The binder covers a surface near the N-terminus of a DUF5655 domain-containing protein from Nocardioides: one face of a helix, the loop and strand that follow it, and the start of a shorter helix alongside. The binder is a nanobody (VHH) of 115 residues, numbered sequentially along the chain rather than by an antibody scheme. Nothing here has been measured; every structure and outcome is a computed prediction.

Target sequence: MTGSVDEFFDGDPTARQIHDRLVGEFTAVEGVVVHVSRSQVAYRLGRTFAIEWRPGRYLRSEVPLVLSLPLRQRLESTRFKQVVQVARGTWMHHLELRSAAEVDDEVRRWIRLARGQAQEPRT

Starting nanobody: QVQLQESGGGLVQPGGSLRLSCAASGSISSLDLMGWYRQPPGKQREWVATIFRSGTLTYADSVKGRFAISRDNAKNTVYLQMNDLKPEDTAVYYCNALKNGRVSWGQGTQVTVSS

The two are predicted to dock like this:
Amino acid sequence: MTGSVDEFFDGDPTARQIHDRLVGEFTAVEGVVVHVSRSQVAYRLGRTFAIEWRPGRYLRSEVPLVLSLPLRQRLESTRFKQVVQVARGTWMHHLELRSAAEVDDEVRRWIRLARGQAQEPRT
Amino acid sequence: QVQLQESGGGLVQPGGSLRLSCAASGSISSLDLMGWYRQPPGKQREWVATIFRSGTLTYADSVKGRFAISRDNAKNTVYLQMNDLKPEDTAVYYCNALKNGRVSWGQGTQVTVSS
Repeated sequence: MTGSVDEFFDGDPTARQIHDRLVGEFTAVEGVVVHVSRSQVAYRLGRTFAIEWRPGRYLRSEVPLVLSLPLRQRLESTRFKQVVQVARGTWMHHLELRSAAEVDDEVRRWIRLARGQAQEPRT
Repeated sequence: QVQLQESGGGLVQPGGSLRLSCAASGSISSLDLMGWYRQPPGKQREWVATIFRSGTLTYADSVKGRFAISRDNAKNTVYLQMNDLKPEDTAVYYCNALKNGRVSWGQGTQVTVSS
């Protein structure tokens, strides 16, 4: 069942605190569409540019929140748990976030990069 | 879609206060969130504050302790109280709202902090 962004984080205060640090970047530009499902919150500008999901709701995981960012290139950072090519020209970067303090300027720059690329024509 | 109109901008001296209003065309009690953003001269739009449907409030570090977001559901209006204003707060201020997965924006109101 689809719910609100607010309801998605009910009952998980750590995930909520992390999300609160991220949401300003997700919704900062015109045309963003937000899609909430049971498993995730997806942010789109034509294409999806960010996904939030809570592995502990469905798996044995202590990670409060995962931020997944599709990008045209593979970024080199040890902060990503996993980087997977999910389509030609698309690399999904999975960032585990365990506290609000981990949402820093680098994470915000990655969100802005993914958001900007979602609006670009594909080559 | 929700129509939004900001008001309350103006010229104010450093250290002064100003209250911005964002009037919505419909009930704000059903919106997922409403927020304030600002665009300083020559810079990109940056986040200022968010109020969630639950009443939870969040602020950018640069305004925490000086700005307060609030709402009046009966008037379908969200406010931004800005205190201890500084020249770097000069910007066009925008409100937005999230409803049914769609983000709507107001037209903006100019705030100028200058002596």

In the starting design, the binder's Phe52 and Thr58, in CDR2, rest on the target helix around Asp20. Framework residues Tyr37, Trp47 and Trp105 cover the target from Gly24 to Glu30, with Tyr37 hydrogen-bonded to Thr27. CDR3 reaches the target strand at Val33 and Val34, and the binder's Asp32, in CDR1, touches target Ser4. Each mutant is made from the running best, initially this design, and compared with it.

The first mutant changes Arg102 to Asp in CDR3, where the arginine lies against target Val33. It is strongly disfavored by the calculation, and no reliable binding mode emerges. A short, negative side chain may be a poor neighbor for valine and for an acidic stretch of the target that includes Glu30.

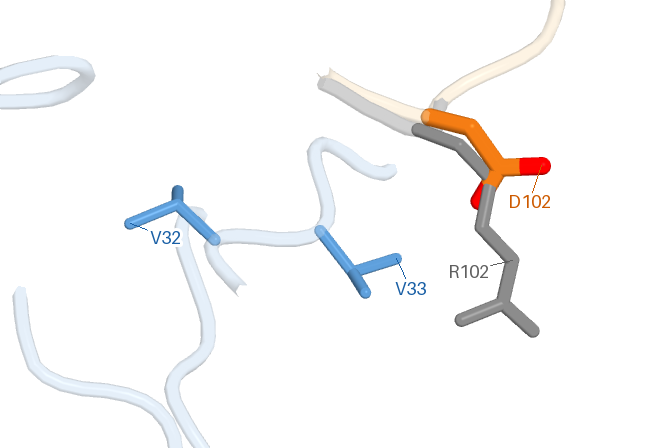
Arg102 to Asp beside target Val32 and Val33, with the old side chain in gray, the new one in orange and target residues in blue. Dashes in these pictures mark polar contacts in a single prediction; the text goes by what most predictions agree on, which may be fewer bonds.

The second mutant combines Arg53 to His, in CDR2, with Arg102 to Val. Arg53 only grazes target Ser4 and Glu7, while Arg102 leans on target Val33. In silico the pair performs about as well as the running best, which stays in place. His53 settles against target Thr2, and Val102 makes no lasting contact. Neither arginine seems indispensable, although a gain at one site could mask a loss at the other.

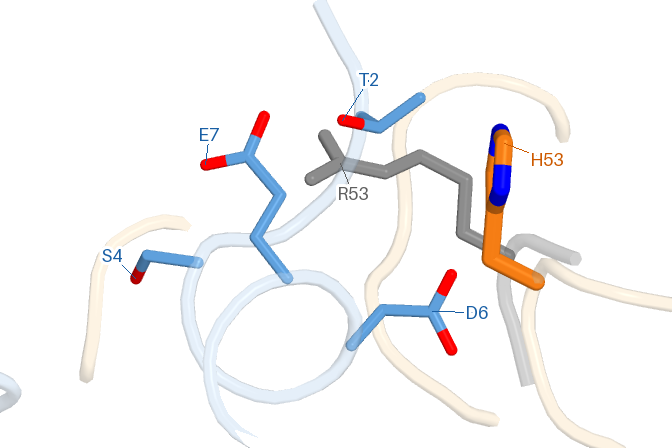
Arg53 to His with target Thr2, Ser4, Asp6 and Glu7.

Next come Arg53 to Gln and Thr58 to Ile, replacing the light touch on target Ser4 and Glu7 and the threonine that sits on target Asp20. This mutant underperforms in silico and cannot be placed with confidence. Isoleucine could crowd the helix, but this pair alone cannot show which substitution is responsible.

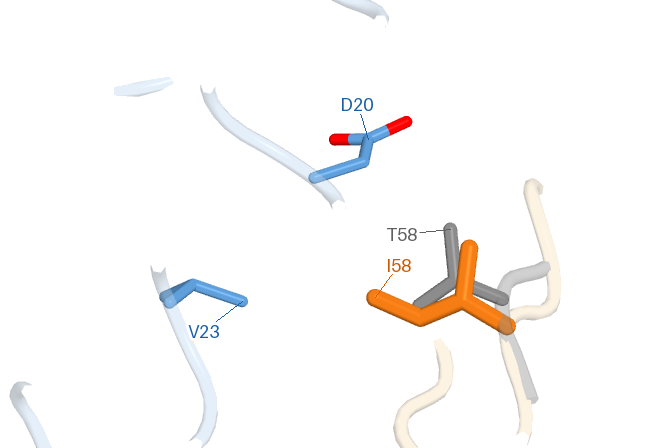
Thr58 to Ile with target Asp20 and Val23.

The fourth mutant alters CDR3 with Leu98 to Met and Gly101 to Tyr. The leucine packs against target Val34, and the glycine forms a main-chain hydrogen bond with the same residue. The calculation disfavors the combination heavily and gives no dependable pose. Either a more flexible chain at 98 or a bulky ring at 101 might disturb the fit to the strand.

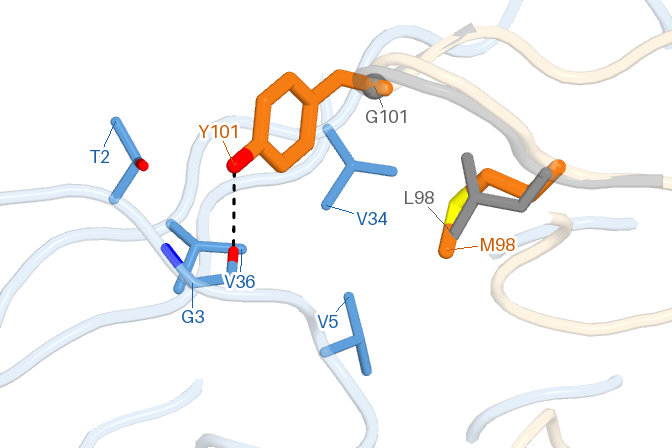
Gly101 to Tyr and Leu98 to Met with target Thr2, Gly3, Val5, Val34 and Val36.

Arg53 to Asn, made alone, shortens the side chain that skims target Ser4 and Glu7. The result is neither favored nor disfavored, and it is not kept. Asn53 just reaches target Asp6, and the binder's Tyr37 loses its hydrogen bond to the backbone of target Thr27. Position 53 appears to contribute little from the rim of the interface.

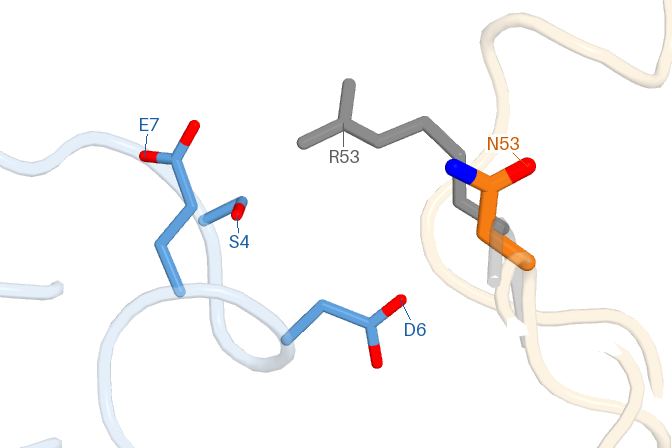
Arg53 to Asn with target Ser4, Asp6 and Glu7.

The sixth mutant pairs Leu33 to Val, in CDR1, with Arg53 to Val. Both original contacts are slight, the leucine's with target Val23 and the arginine's with target Ser4 and Glu7. It underperforms badly in silico, with no trustworthy pose. Such marginal contacts do not explain the loss; valine, which branches close to the backbone, may distort one of the loops.

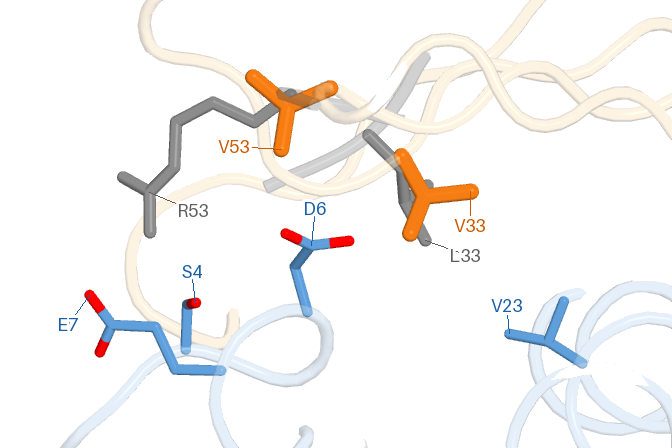
Arg53 to Val and Leu33 to Val with target Ser4, Asp6, Glu7 and Val23.

Arg53 to Gln is then tried by itself, again removing the arginine near target Ser4 and Glu7. The calculation treats it as level with the running best, which is retained. Gln53 brushes target Asp6. Since glutamine is tolerated alone, the third mutant's loss probably comes from Ile58, or from the two together.

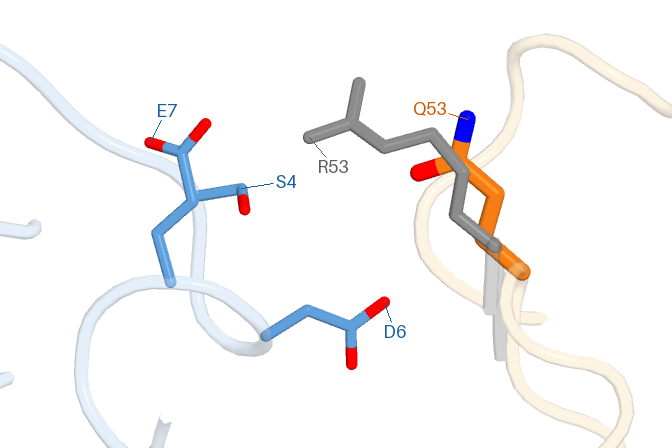
Arg53 to Gln with target Ser4, Asp6 and Glu7.

Leu98 to Glu puts a carboxylate where the leucine meets target Val34. In silico this mutant underperforms by a wide margin, and its placement becomes uncertain. The likely cost is twofold: a hydrophobic contact disappears, and a charge would have to shed water against a nonpolar patch.

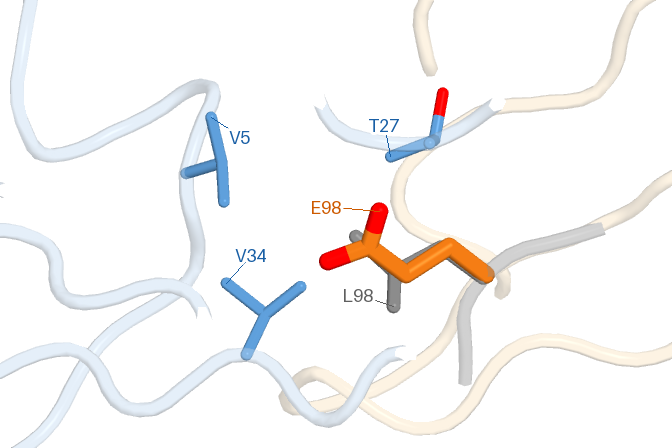
Leu98 to Glu, laid onto the earlier design's pose, with target Val5, Thr27 and Val34.

Gly101 to Met adds a side chain to the residue whose backbone bonds to target Val34. The predicted outcome is essentially unchanged, so glycine stays. Met101 preserves that bond and also packs on the valine, while the binder's Ser54 and Trp105 gain hydrogen bonds to target Asp6 and Val29, respectively. Position 101 seems to work through its backbone, and these extra contacts bring no net advantage.

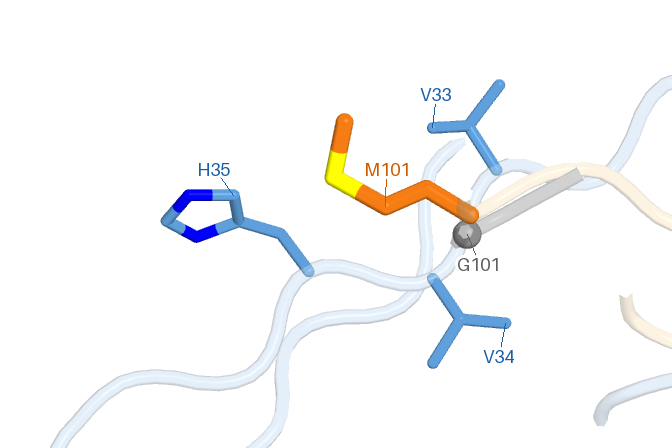
Gly101 to Met with target Val33, Val34 and His35.

The tenth mutant carries Arg53 to Lys and Ser54 to Asp, both in CDR2. The arginine lightly touches target Ser4 and Glu7, and the serine is barely within reach of target Asp6 and Arg16. It greatly outperforms the starting design in silico and becomes the running best. Lys53 only grazes target Asp6, whereas Asp54 forms a salt bridge with target Arg16, despite lying near the like charge of Asp6. That bridge is the most plausible source of the gain, though neither substitution is tested alone.

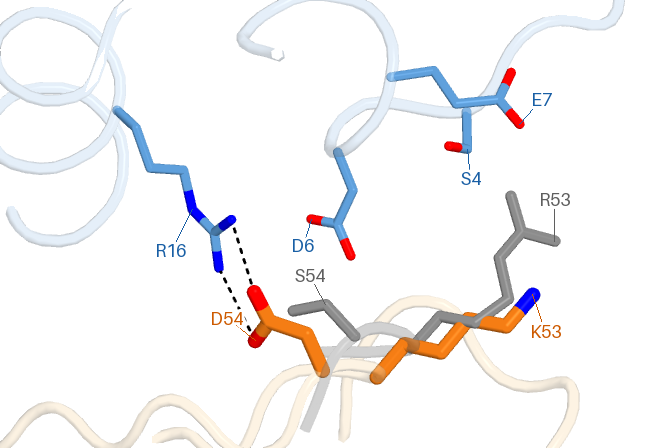
Ser54 to Asp and Arg53 to Lys with target Ser4, Asp6, Glu7 and Arg16.

On this new background, Lys53 to Ile and Tyr59 to Leu replace faint contacts with target Asp6 and Arg21, respectively. The calculation comes down firmly against the pair. Ile53 presses on target Asp6, and Leu59 has no consistent partner. A hydrocarbon against a carboxylate may be costly, which would fit the earlier mutant containing Val53, but losing the tyrosine could matter as much.

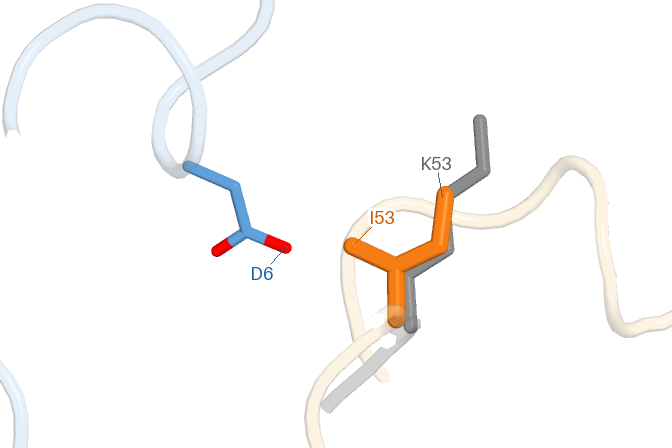
Lys53 to Ile with target Asp6.

Leu33 to Phe enlarges a residue that, in the running best, packs against target Val23. It neither outperforms nor underperforms in silico, and leucine remains. The ring touches both Val23 and Thr27 of the target, so there seems to be room here, with no reward for filling it.

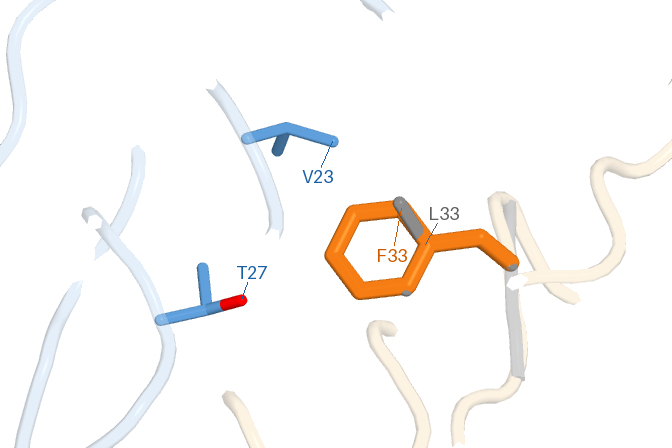
Leu33 to Phe with target Val23 and Thr27.

The thirteenth mutant makes Asp54 to Ser and Asn100 to Gly. The aspartate bridges to target Arg16 and lies near target Asp6, while the asparagine, in CDR3, has no stable contact. This mutant is disfavored by the calculation. Ser54 barely reaches either target residue, and Gly100 stays clear of the target. The result supports a role for the salt bridge, although glycine could also loosen CDR3.

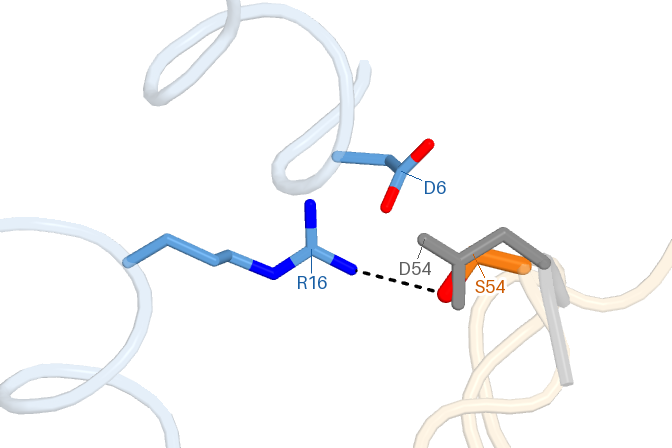
Asp54 to Ser with target Asp6 and Arg16.

Phe52 to Trp and Tyr59 to Arg follow. The phenylalanine lies across target Asp20 and Val23, and the tyrosine skims target Arg21. The mutant substantially underperforms in silico and has no well-defined pose. The larger ring may not fit against the helix, or Arg59 may be repelled by target Arg21; the two effects cannot be separated.

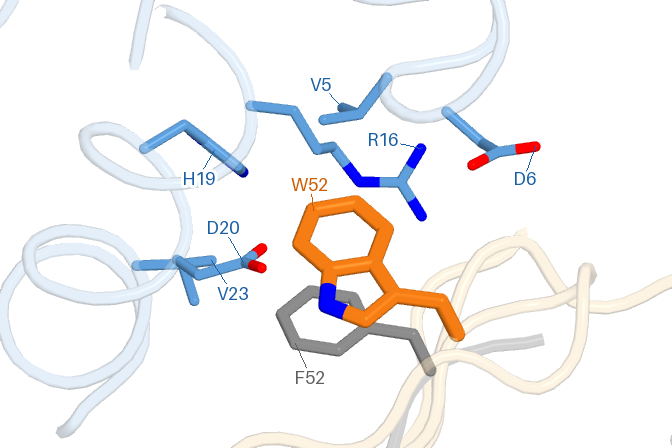
Phe52 to Trp with target Val5, Asp6, Arg16, His19, Asp20 and Val23.

Asp32 to Glu lengthens a CDR1 side chain that now only just touches target Ser4 and Asp6. The calculation favors it, and it becomes the running best. Glu32 rests against target Ser4, and the binder's Asp54 is no longer close to target Asp6. The extra methylene may improve the reach while letting neighboring acidic groups move apart.

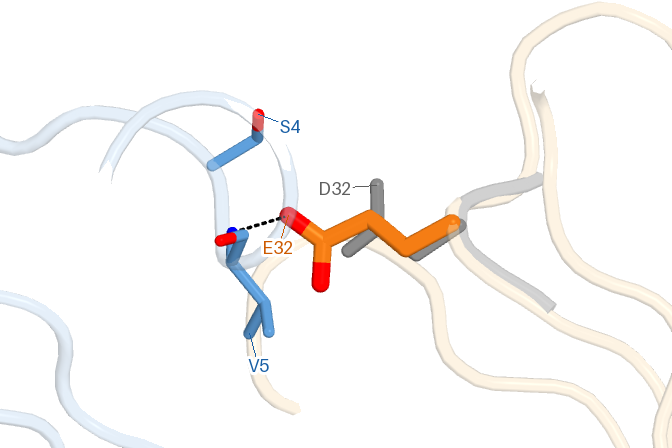
Asp32 to Glu with target Ser4 and Val5.

Arg102 to Ile replaces an arginine that here makes glancing contact with target Val32 and Val33. It underperforms the running best in silico. Ile102 barely meets target Val33, so the added hydrophobicity finds little use. The contacts leave the loss unexplained, and positive charge is unlikely to be the whole story, since valine was tolerated in the second mutant.

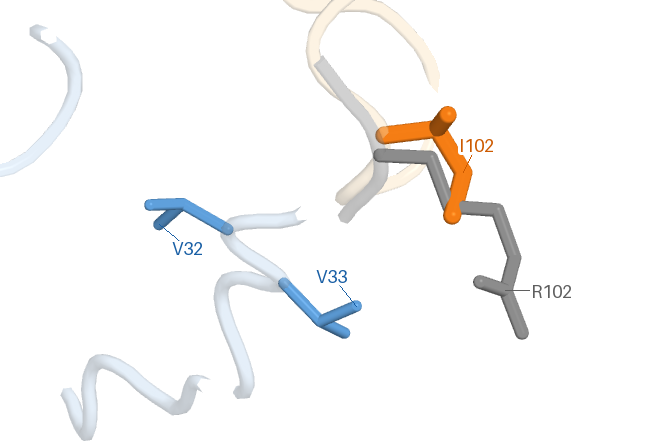
Arg102 to Ile with target Val32 and Val33.

Leu98 to Gly removes the side chain that packs on target Val34. This is sharply disfavored by the calculation. Gly98 has no regular contact, and the nanobody adopts a different pose. Together with the glutamate result, this suggests that the leucine anchors CDR3 on the strand.

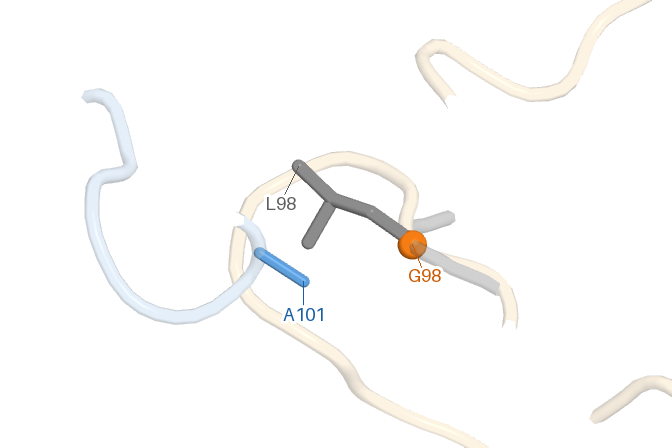
Leu98 to Gly, with the old binder laid onto the new pose and target Ala101 drawn.

Thr58 to Val exchanges a hydroxyl for a methyl in the residue sitting on target Asp20. The mutant outperforms the running best in silico and takes its place. Val58 keeps the same partner, so the contacts offer no clear explanation. A nonpolar group of threonine's size may suit a partly buried spot, where the larger isoleucine tried earlier may not fit.

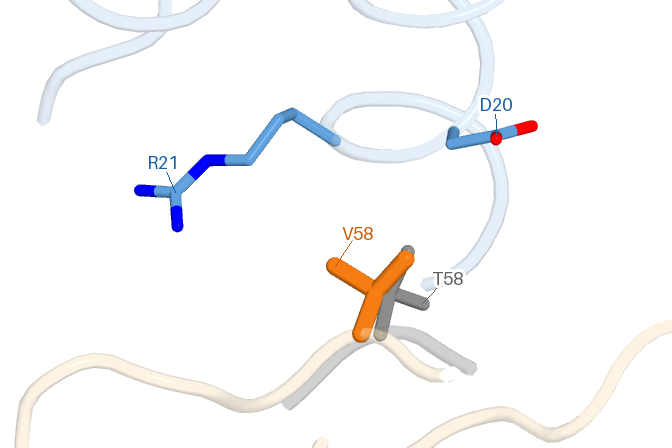
Thr58 to Val with target Asp20 and Arg21.

Another mutant joins Glu32 to Gln with Asn100 to Glu. The glutamate rests on target Ser4, and the asparagine has no persistent partner. The calculation disfavors it severely. Gln32 still meets target Ser4, and Glu100 makes no steady contact. The binder's Leu33 loses target Val23, while Tyr37, Phe52 and Asp54 gain contacts with target Thr27, His19 and Asp6, respectively. These shifts do not readily account for the drop. Removing the charge at 32 or adding one to CDR3, near an already acidic surface, could be responsible.

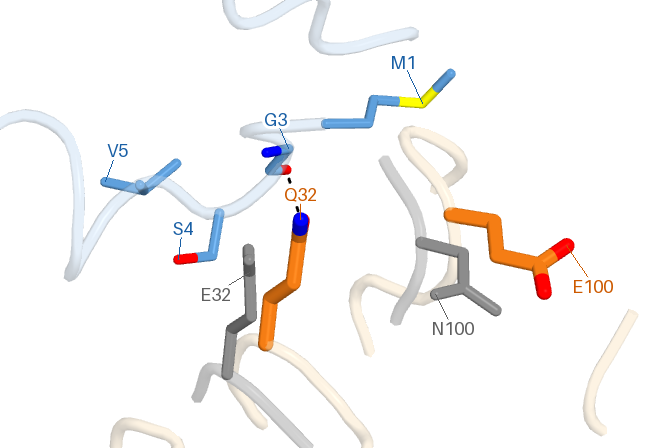
Glu32 to Gln and Asn100 to Glu with target Met1, Gly3, Ser4 and Val5.

The best design overall is therefore the eighteenth mutant, carrying Asp32 to Glu, Arg53 to Lys, Ser54 to Asp and Thr58 to Val. It far outperforms the starting design in silico, and its interface is predicted with confidence.

Final nanobody: QVQLQESGGGLVQPGGSLRLSCAASGSISSLELMGWYRQPPGKQREWVATIFKDGTLVYADSVKGRFAISRDNAKNTVYLQMNDLKPEDTAVYYCNALKNGRVSWGQGTQVTVSS

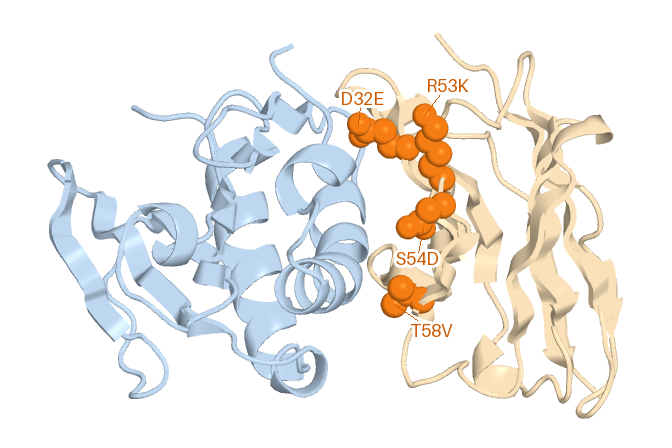
The whole final complex, with the target in pale blue, the binder in pale orange and side chains that differ from the start as orange spheres.

The predictions favor a binder that lays nonpolar side chains along the helix and strand and pairs charges at the edge. Leu98 on target Val34 is the best-supported anchor, with the backbone of binder position 101 bonded to the same valine. On the helix, the favored arrangement has Phe52 across target Asp20 and Val23, Leu or Phe at binder position 33 on Val23, and a compact valine at 58 on Asp20. The binder's Tyr37, Trp47, Asn96, Val103 and Trp105 cover target Gly24 to Glu30, though none was varied.

At the edge, the calculation favors Asp54 facing target Arg16 and Glu32 reaching target Ser4; the final model also pairs the binder's Asp61 with target Arg21. Binder position 53 accepts several polar residues, and 102 is safest left as arginine. The predictions argue against Glu or Gly at 98 and Asp or Ile at 102. On the weaker evidence of double mutants, they also discourage branched hydrophobic residues at 53, Val at 33, Trp at 52, Ile at 58, Glu at 100, Tyr at 101 and replacing Tyr59.